Designing an antibody Fv against cold shock-like protein CspA

Our starting design is an antibody Fv whose loops lie across the β-strands of the cold shock-like protein CspA. Every structure and outcome here comes from computation, and none has been measured.

The target: MTTGVVKWFNLQKGYGFIQRSDKPNNDVFVHISALQEAGIHILNEGDKVSFDLSESKGKISATNLKLLNN

The starting design: VH: QVQLVQSGGEVKKPGASVKVSCKASGYTFDDYSISWVRQAPGQGLEWMGWIIVGYGFPNYEQKFQGRVTMTTDTSTGTAYMELRSLTSDDTAVYYCARGGNPSDREGTGSGMEVWGQGTTVTVSS VL: DIQLTQSPDSLAVSLGERATINCKSSQSLYDSQVGKNGLAWYQQKPGQPPKLLIYWASTRASGVPDRFSGSGSGTDFTLTISSLQAEDVAVYYCQQTYSITGTFGGGTKVDIK

Predicted starting complex, target first:
């Protein structure tokens, strides 16, 4: 399980990026399907999240997405 | 030099499939998107879909959903578009085009600045 | 789905005169994440792939002469060629870059009168 901060999410395009807390130069792609599976309507810049990493061919996507409120 | 070089023209029979390749060079392939656009003889441009390279999230125009597959091979810097169940209505020039960097908030709205030379696909009995 | 309607279908303009091409969208193309409108303009000459002229409604692409300008917002957009040159004879297309579908307009053919 990894944590990060939403860099941006564009609802019209259906994707965005999360900046990882542990590797800030290795942004993590997030697709709207991950939001739908988590019951999350939208991500806003600055939202704190937890997620699992899914790697394919050196590219990293977020799965099992959860908002970390406070 | 940033360029996209497509595979050669093909003649196919109805019901067959075609797979067009698009070899990228002169830039970091994984940092951009690839779109596919076709143009039937004497007609306008028709957007088919795009893929965010490396993440495996293709997005297809509804009319092609179920008949088209867009993939990439990041080790060779090559994008592919496969169109199945061909009919004569699929006769067209097929272009690949590079969009902006999807990691950039503005990148995907910057249009398609690099185009392949086009691949003519002819479907006839 | 977003529909784009270009007008006119064709026009003829004398050398050195202004050409104006319109593109109307079925819904707003304003992207609040960027603060810009997701609309691009392309030029296509016979036997060639399209060439990007304008993106984000009004930003000229690299190497595009300054006689080409884009304007408009929301649903109504315009490509203007301030002084038509012989090499500007082409078909011009608008494209929405707002959503994931990337829809094109039907094209406008520009000829010299």
């Amino acid at each position: 399980m990894t944590t990060g901060v939403v860099k941006w999410f564009n609802l019209q395009k259906g994707y965005g990026f999360i900046q990882r807390s542990d590797k800030p130069n290795n942004d993590v792609f997030v697709h709207i399907s991950a939001l739908q599976e988590a019951g999350i309507h939208i991500l806003n810049e600055g939202d704190k999240v937890s997620f699992d990493l899914s790697e394919s061919k050196g590219k990293i996507s977020a799965t099992n997405l959860k908002l970390l409120n406070n | 030099q940033v360029q996209l070089v497509q595979s050669g023209g093909e003649v196919k029979k109805p019901g067959a499939s075609v797979k067009v390749s698009c070899k990228a060079s002169g830039y970091t392939f994984d940092d951009y998107s690839i779109s596919w656009v076709r143009q039937a003889p004497g007609q306008g441009l028709e957007w088919m879909g795009w893929i965010i390279v490396g993440y495996g999230f293709p997005n297809y125009e509804q009319k092609f959903q179920g008949r088209v597959t867009m993939t990439t091979d990041t080790s060779t810097g090559t994008a592919y578009m496969e169109l199945r169940s061909l009919t004569s209505d699929d006769t067209a020039v097929y272009y690949c085009a590079r969009g902006g960097n999807p990691s950039d908030r503005e990148g995907t709205g910057s249009g398609m600045e690099v185009w392949g030379q086009g691949t003519t696909v002819t479907v006839s009995s | 789905d977003i529909q784009l309607t270009q007008s006119p279908d064709s026009l003829a303009v004398s050398l050195g005169e202004r050409a104006t091409i319109n593109c109307k969208s079925s819904q707003s193309l304003y992207d609040s994440q960027v603060g810009k409108n997701g609309l691009a303009w392309y030029q296509q000459k016979p036997g060639q792939p399209p060439k990007l002229l304008i993106y984000w409604a009004s930003t000229r692409a690299s190497g595009v002469p300054d006689r080409f300008s884009g304007s408009g917002s929301g649903t109504d957009f315009t490509l203007t060629i301030s002084s038509l040159q012989a090499e500007d004879v082409a078909v011009y297309y608008c494209q929405q870059t707002y959503s994931i579908t990337g829809t094109f307009g039907g094209g406008t053919k520009v000829d010299i009168k």

Numbering is sequential along each chain. Heavy-chain CDR-H2 and CDR-H3 cover the target's aromatic residues W8, Y15, F17, F29 and H31, while heavy-chain D31 forms a salt bridge with target K59. The light chain meets target F9, N10, Q12 and K13. Each step modifies the best design so far, the incumbent, and is compared with it.

1. Carrying heavy-chain F57G + S103P + R105K and light-chain D31E, the binder is predicted to attach less firmly. Glycine removes the CDR-H2 ring that rested on target F29 and H31, and heavy-chain D31 loses its salt bridge. Those losses may outweigh a new salt bridge from light-chain E31 to target K13, though no replacement is isolated. We keep the starting design.

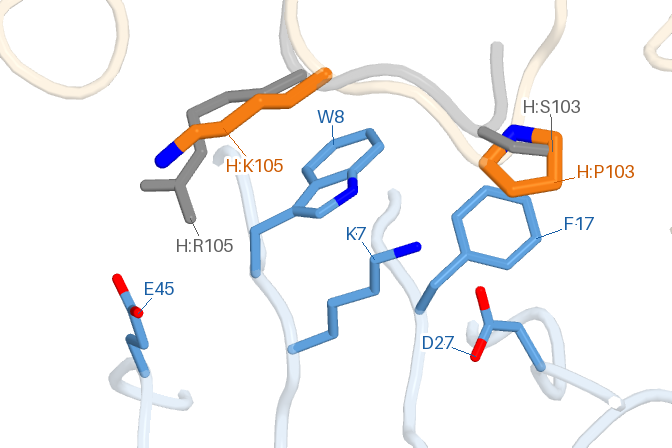
Heavy-chain S103P + R105K near target W8, F17 and E45, with old side chains gray, new ones orange and target residues blue. Here and below, any dashes link polar atoms that lie close in one sampled model; a bond that most other predictions lack is treated as absent in the text.

2. After heavy-chain G54W, the binder likely binds more loosely in the model. This CDR-H2 glycine only grazed target S56 and K59. Tryptophan lies against K59, but that lysine's salt bridge to heavy-chain D31 disappears, apparently a poor trade. We set it aside.

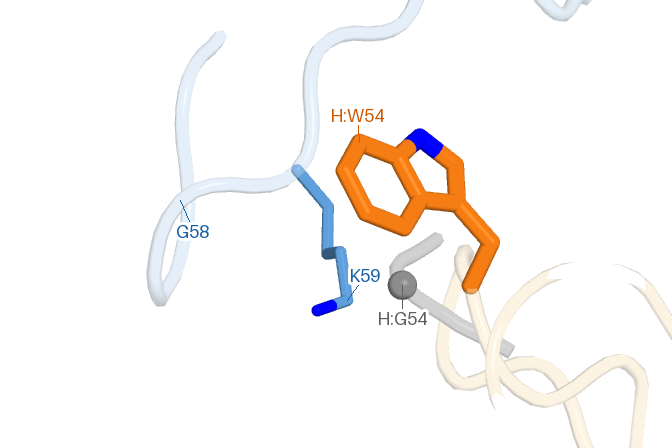
Heavy-chain G54W beside target G58 and K59.

3. Carrying heavy-chain D30N + Y55G + R105Y and light-chain S99R, the binder is probably weaker than the incumbent, by prediction. The pose shifts. Heavy-chain Y55 in CDR-H2 had leaned on target F17, F29 and K59, whereas glycine makes backbone hydrogen bonds with target I60 and S61. Heavy-chain Y105 reaches target N10 and K13, but the K59 salt bridge goes again. We keep none of these.

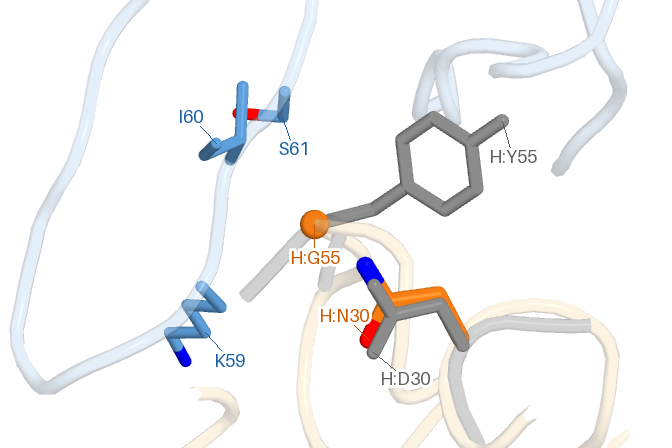
Heavy-chain Y55G + D30N near target K59, I60 and S61, with the old binder laid onto the new pose.

4. Light-chain Q33L seems to enhance predicted affinity. The CDR-L1 glutamine hydrogen-bonded to the backbone of target F9 and rested on N10. Leucine gives up the bond and stays against N10. Perhaps a nonpolar side chain is cheaper to bury here, although the contacts alone don't explain the gain. This becomes the incumbent.

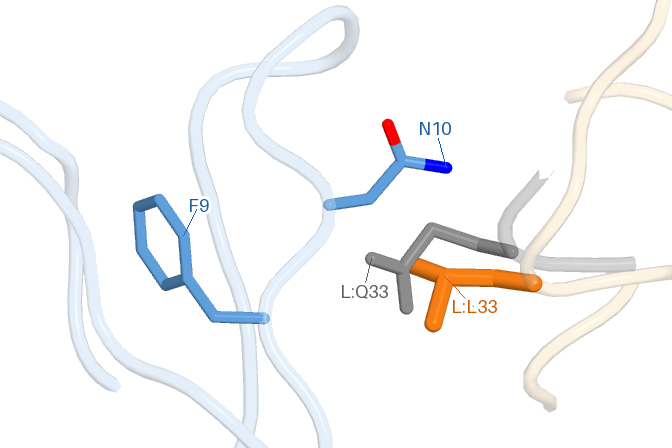
Light-chain Q33L beside target F9 and N10.

5. Carrying heavy-chain F57Y, the binder is expected to attach about as firmly. Either ring sits against target F29 and H31, and the added hydroxyl finds no steady partner. Phenylalanine stays.

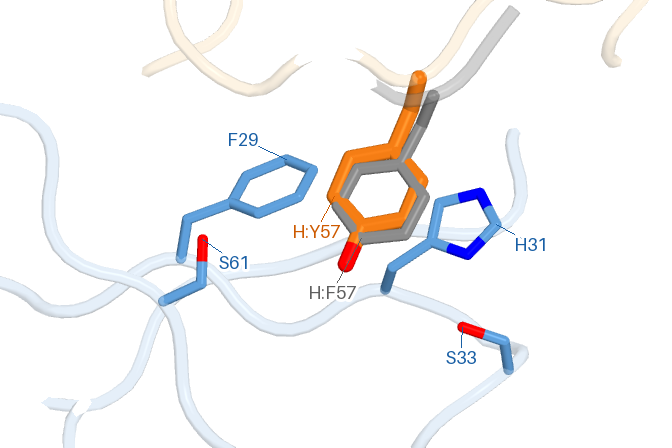
Heavy-chain F57Y with target F29, H31 and S33.

6. After heavy-chain P102V, the binder likely binds tighter in the model. This CDR-H3 valine keeps proline's packing and backbone hydrogen bond with target Y15. The gains appear around it: heavy-chain D30, W50 and T108 now settle against target K59, Y15 and W8, respectively. Releasing proline's backbone constraint may let the loops seat better. We carry V102 forward.

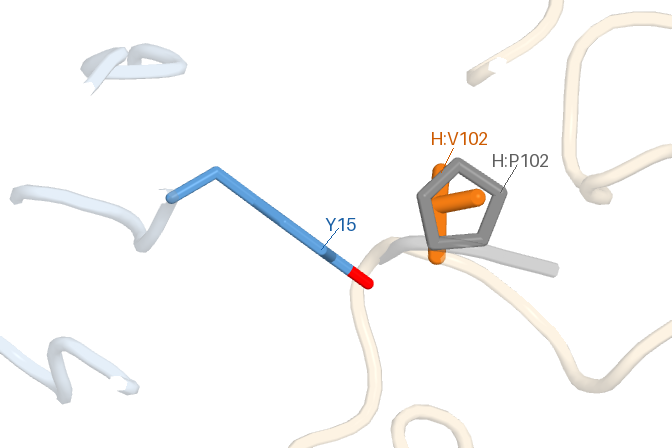
Heavy-chain P102V against target Y15.

7. Carrying heavy-chain D31W + Y55E + S103I + D104L, the binder is predicted to be far weaker than the incumbent. Heavy-chain W31 cannot form the salt bridge, E55 retains only target F29, and D30 also lets go of target K59. Heavy-chain I103 leaves target F17. Losing so much of the hold on F17 and K59 plausibly explains the drop, and we discard the set.

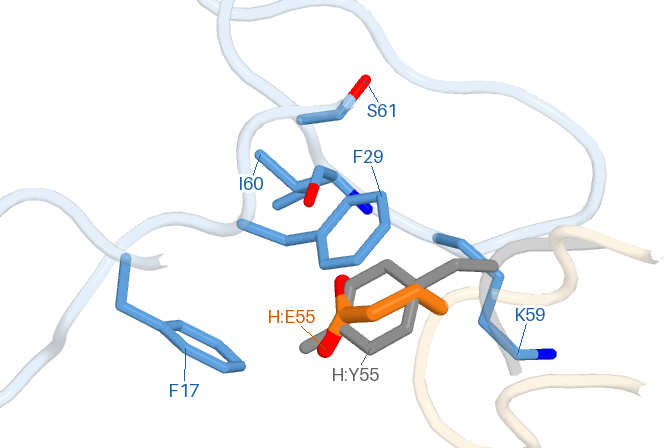
Heavy-chain Y55E near target F17, F29 and K59.

8. Heavy-chain R105K seems to leave predicted affinity intact. In the incumbent, this CDR-H3 arginine lies on target W8, hydrogen-bonds to the K7 backbone and forms a salt bridge with E45. Lysine keeps only the W8 contact, while light-chain Y98 gains a hydrogen bond to target Q12. Arginine's polar contacts therefore look dispensable, but with no gain, the incumbent stands.

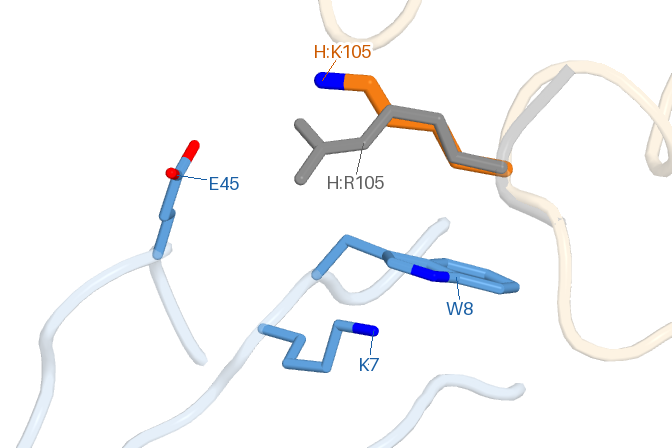
Heavy-chain R105K with target K7, W8 and E45.

9. Carrying light-chain Y98F, the binder is expected to attach about as firmly. This CDR-L3 ring rests on target Q12 with or without its hydroxyl, which appears to add little. Tyrosine stays.

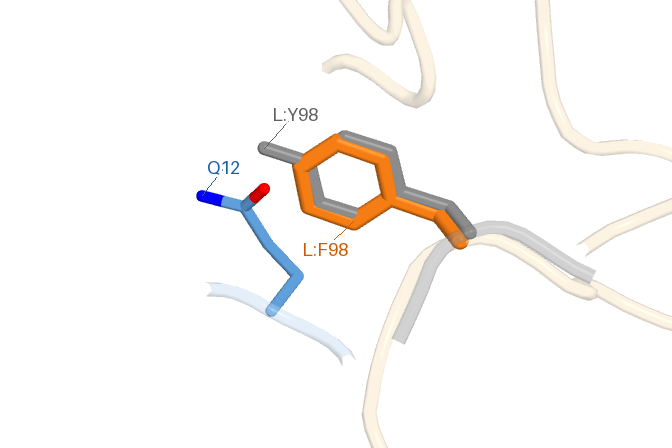
Light-chain Y98F beside target Q12.

10. After heavy-chain Y55R + F57L + S103D + T108A, the binder likely binds more loosely in the model. Heavy-chain R55 hydrogen-bonds to target I60 and S61 but leaves F17, while heavy-chain L57 still touches target F29 and H31. In CDR-H3, alanine gives up threonine's packing on target W8 and Y15 and its hydrogen bonds to N10 and K13, merely resting against K13. Thinner coverage of the aromatic face may be the cost. The incumbent remains.

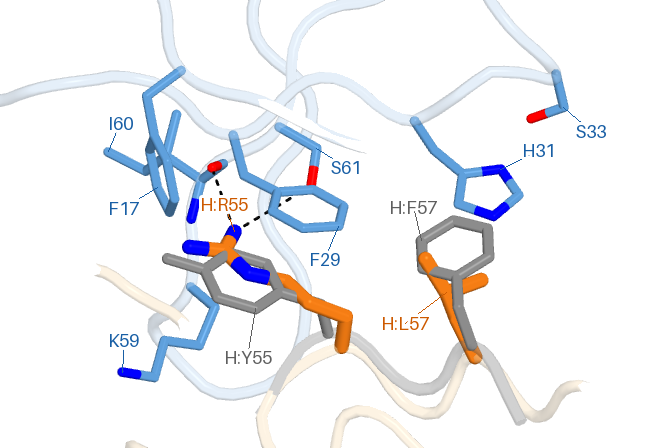
Heavy-chain Y55R + F57L near target F17, F29, H31 and S61.

11. Carrying heavy-chain R105K + G109L and light-chain L33Q + T101P, the binder is predicted to be stronger than the incumbent. Light-chain Q33 returns, bonding again to the target F9 backbone, and heavy-chain K105 stays on target W8. Neither heavy-chain L109 in CDR-H3 nor light-chain P101 in CDR-L3 steadily touches the target, so any effect of theirs may come through loop shape. Heavy-chain V102 gains target F17, while light-chain hydrogen bonds from D31 to target N10 and from S99 to target K13 lapse. We adopt the whole set without crediting any one replacement.

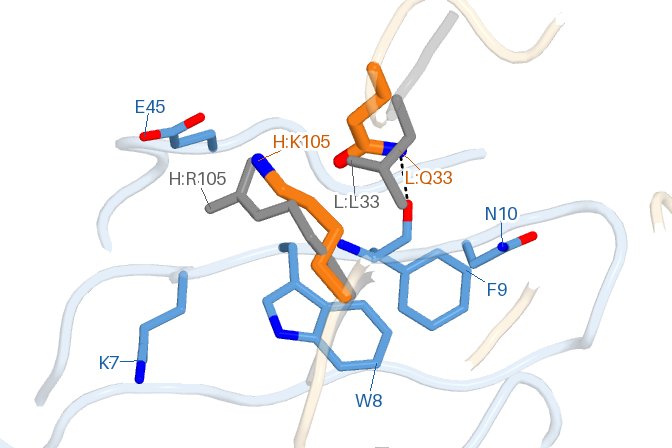
Light-chain L33Q and heavy-chain R105K near target W8, F9, N10 and E45.

12. Light-chain Y98L seems to leave predicted affinity intact. Leucine leans on target Q12 as tyrosine did, although light-chain I100 loses its backbone hydrogen bond to that residue. A ring appears unnecessary here, but the incumbent stands.

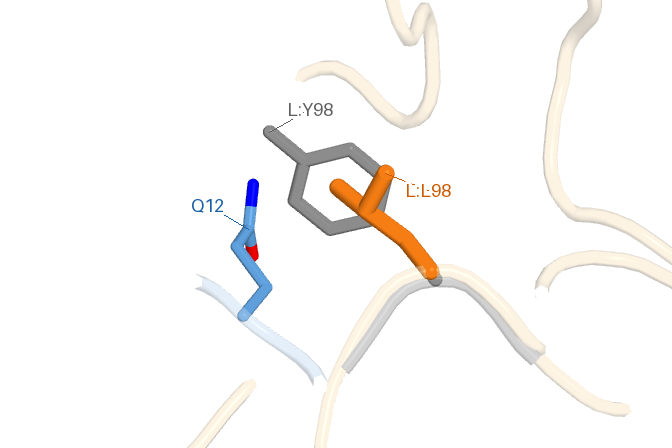
Light-chain Y98L beside target Q12.

13. Carrying heavy-chain Y55W + F57E + D104G and light-chain D31E, the binder is predicted to attach less firmly. Heavy-chain W55 preserves tyrosine's contacts and adds a hydrogen bond to the target I60 backbone. However, heavy-chain E57 loses target F29, and heavy-chain V102 and S103 come off target F17. A carboxylate probably suits this aromatic patch poorly, though the replacements cannot be separated. We drop them.

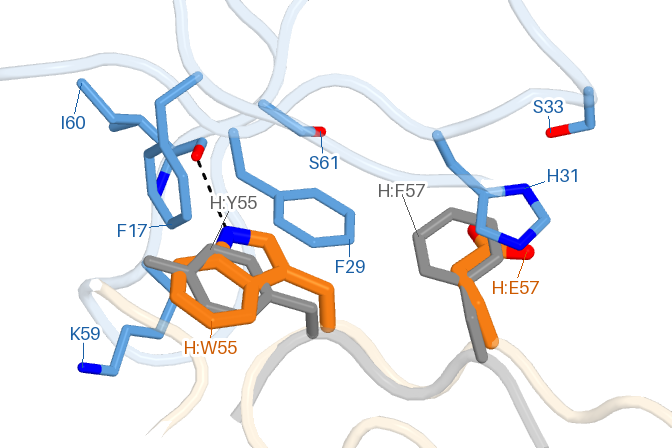
Heavy-chain Y55W + F57E near target F17, F29, H31 and I60.

14. After heavy-chain P58T, the binder likely binds tighter in the model. Neither residue at this CDR-H2 position makes steady contact with the target. Elsewhere, heavy-chain V102 gains target F29, while heavy-chain Y55 and D30 stop packing against target F17 and K59, respectively. The effect looks indirect, perhaps a reseating of the loops. T58 joins the incumbent.

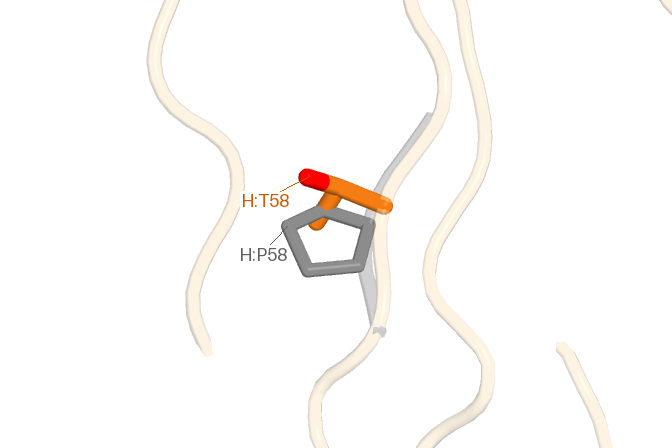
Heavy-chain P58T, with no target residue close enough to be drawn.

15. Carrying heavy-chain Y55L, the binder is predicted to be far weaker than the incumbent. Leucine still touches target F29 and K59, yet heavy-chain V102 loses both target F17 and F29. This lone replacement suggests that tyrosine supports the packing around it in a way leucine cannot. We keep Y55.

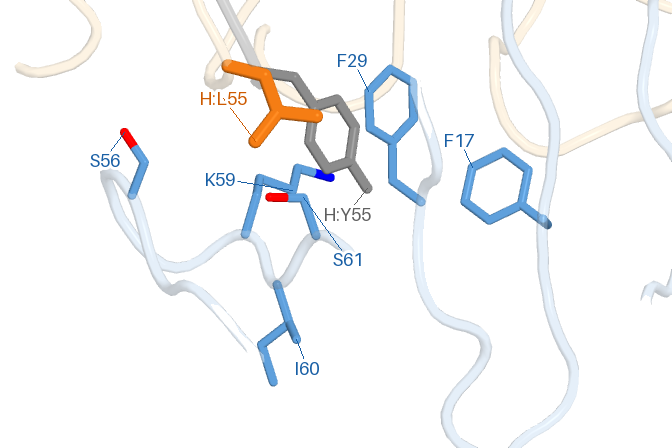
Heavy-chain Y55L near target F17, F29 and K59.

16. Light-chain Y98W seems to leave predicted affinity intact. The larger ring still just lies against target Q12, and the backbone hydrogen bond from light-chain I100 lapses, as it did with leucine. Extra bulk apparently buys nothing, so tyrosine stays.

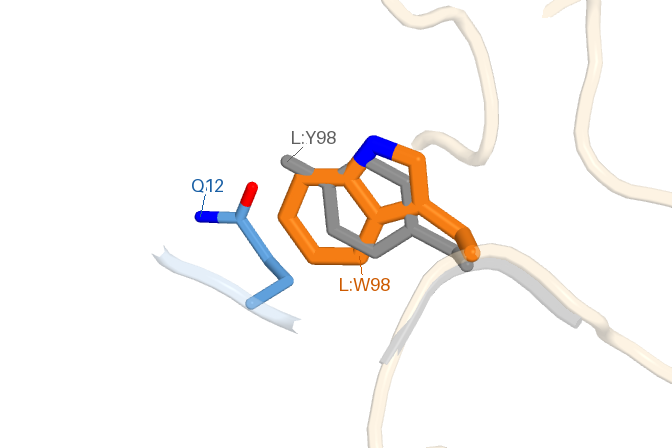
Light-chain Y98W beside target Q12.

17. Carrying heavy-chain D31E + Y55G and light-chain D31N + S99D, the binder is predicted to attach less firmly. Heavy-chain E31 keeps aspartate's charge but loses the salt bridge to target K59, hinting that reach matters too. Heavy-chain G55 trades packing on target F29 and K59 for backbone hydrogen bonds with S56 and K57. The light-chain replacements keep much the same contacts, so the heavy-chain losses are the likelier cause. The incumbent stands.

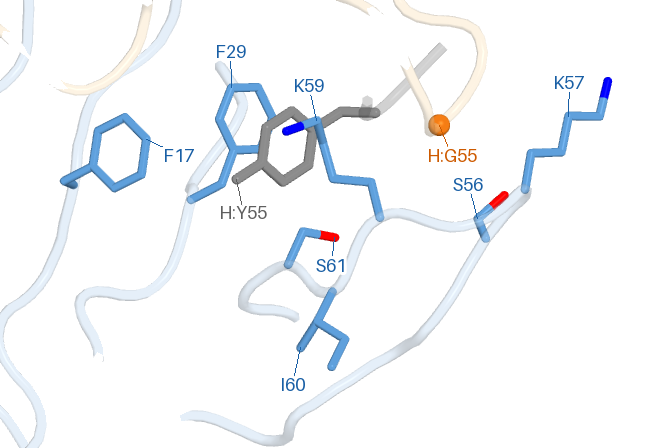
Heavy-chain Y55G near target F29, S56, K57 and K59.

The best design overall comes from step 14. It carries heavy-chain P58T + P102V + R105K + G109L and light-chain T101P, with light-chain Q33 restored. It is predicted to bind far better than the starting design, and its interface is modelled with confidence.

The final design: VH: QVQLVQSGGEVKKPGASVKVSCKASGYTFDDYSISWVRQAPGQGLEWMGWIIVGYGFTNYEQKFQGRVTMTTDTSTGTAYMELRSLTSDDTAVYYCARGGNVSDKEGTLSGMEVWGQGTTVTVSS VL: DIQLTQSPDSLAVSLGERATINCKSSQSLYDSQVGKNGLAWYQQKPGQPPKLLIYWASTRASGVPDRFSGSGSGTDFTLTISSLQAEDVAVYYCQQTYSIPGTFGGGTKVDIK

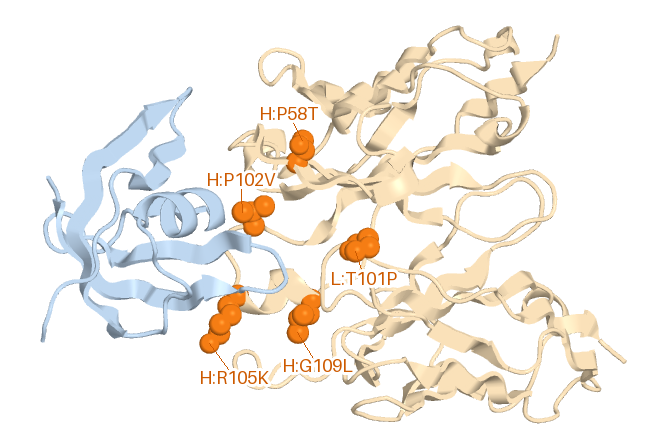
The final complex, with the target pale blue, the binder pale orange and side chains that differ from the start as orange spheres.

So what does this target want? The predictions favor close, largely nonpolar coverage of its aromatic face. That means tyrosine at heavy-chain 55, phenylalanine or tyrosine at 57, and valine at 102, with W50 and I52 helping to cover target Y15. Target W8 takes lysine or arginine at heavy-chain 105, alongside T108, which also hydrogen-bonds to target N10 and K13. At the edge, the predictions favor aspartate at heavy-chain 31, paired with target K59.

The light chain looks more forgiving. Position 98 accepts any of the rings tried, or leucine, against target Q12. At light-chain 33, leucine helps when tried alone, though the best design has glutamine. Positions away from the target also count, as heavy-chain T58 shows.

The predictions argue against leucine at heavy-chain 55 and tryptophan at 54. They also discourage glycine or charged residues at heavy-chain 55 and 57, and anything else that breaks the K59 salt bridge, though that evidence comes from combined replacements.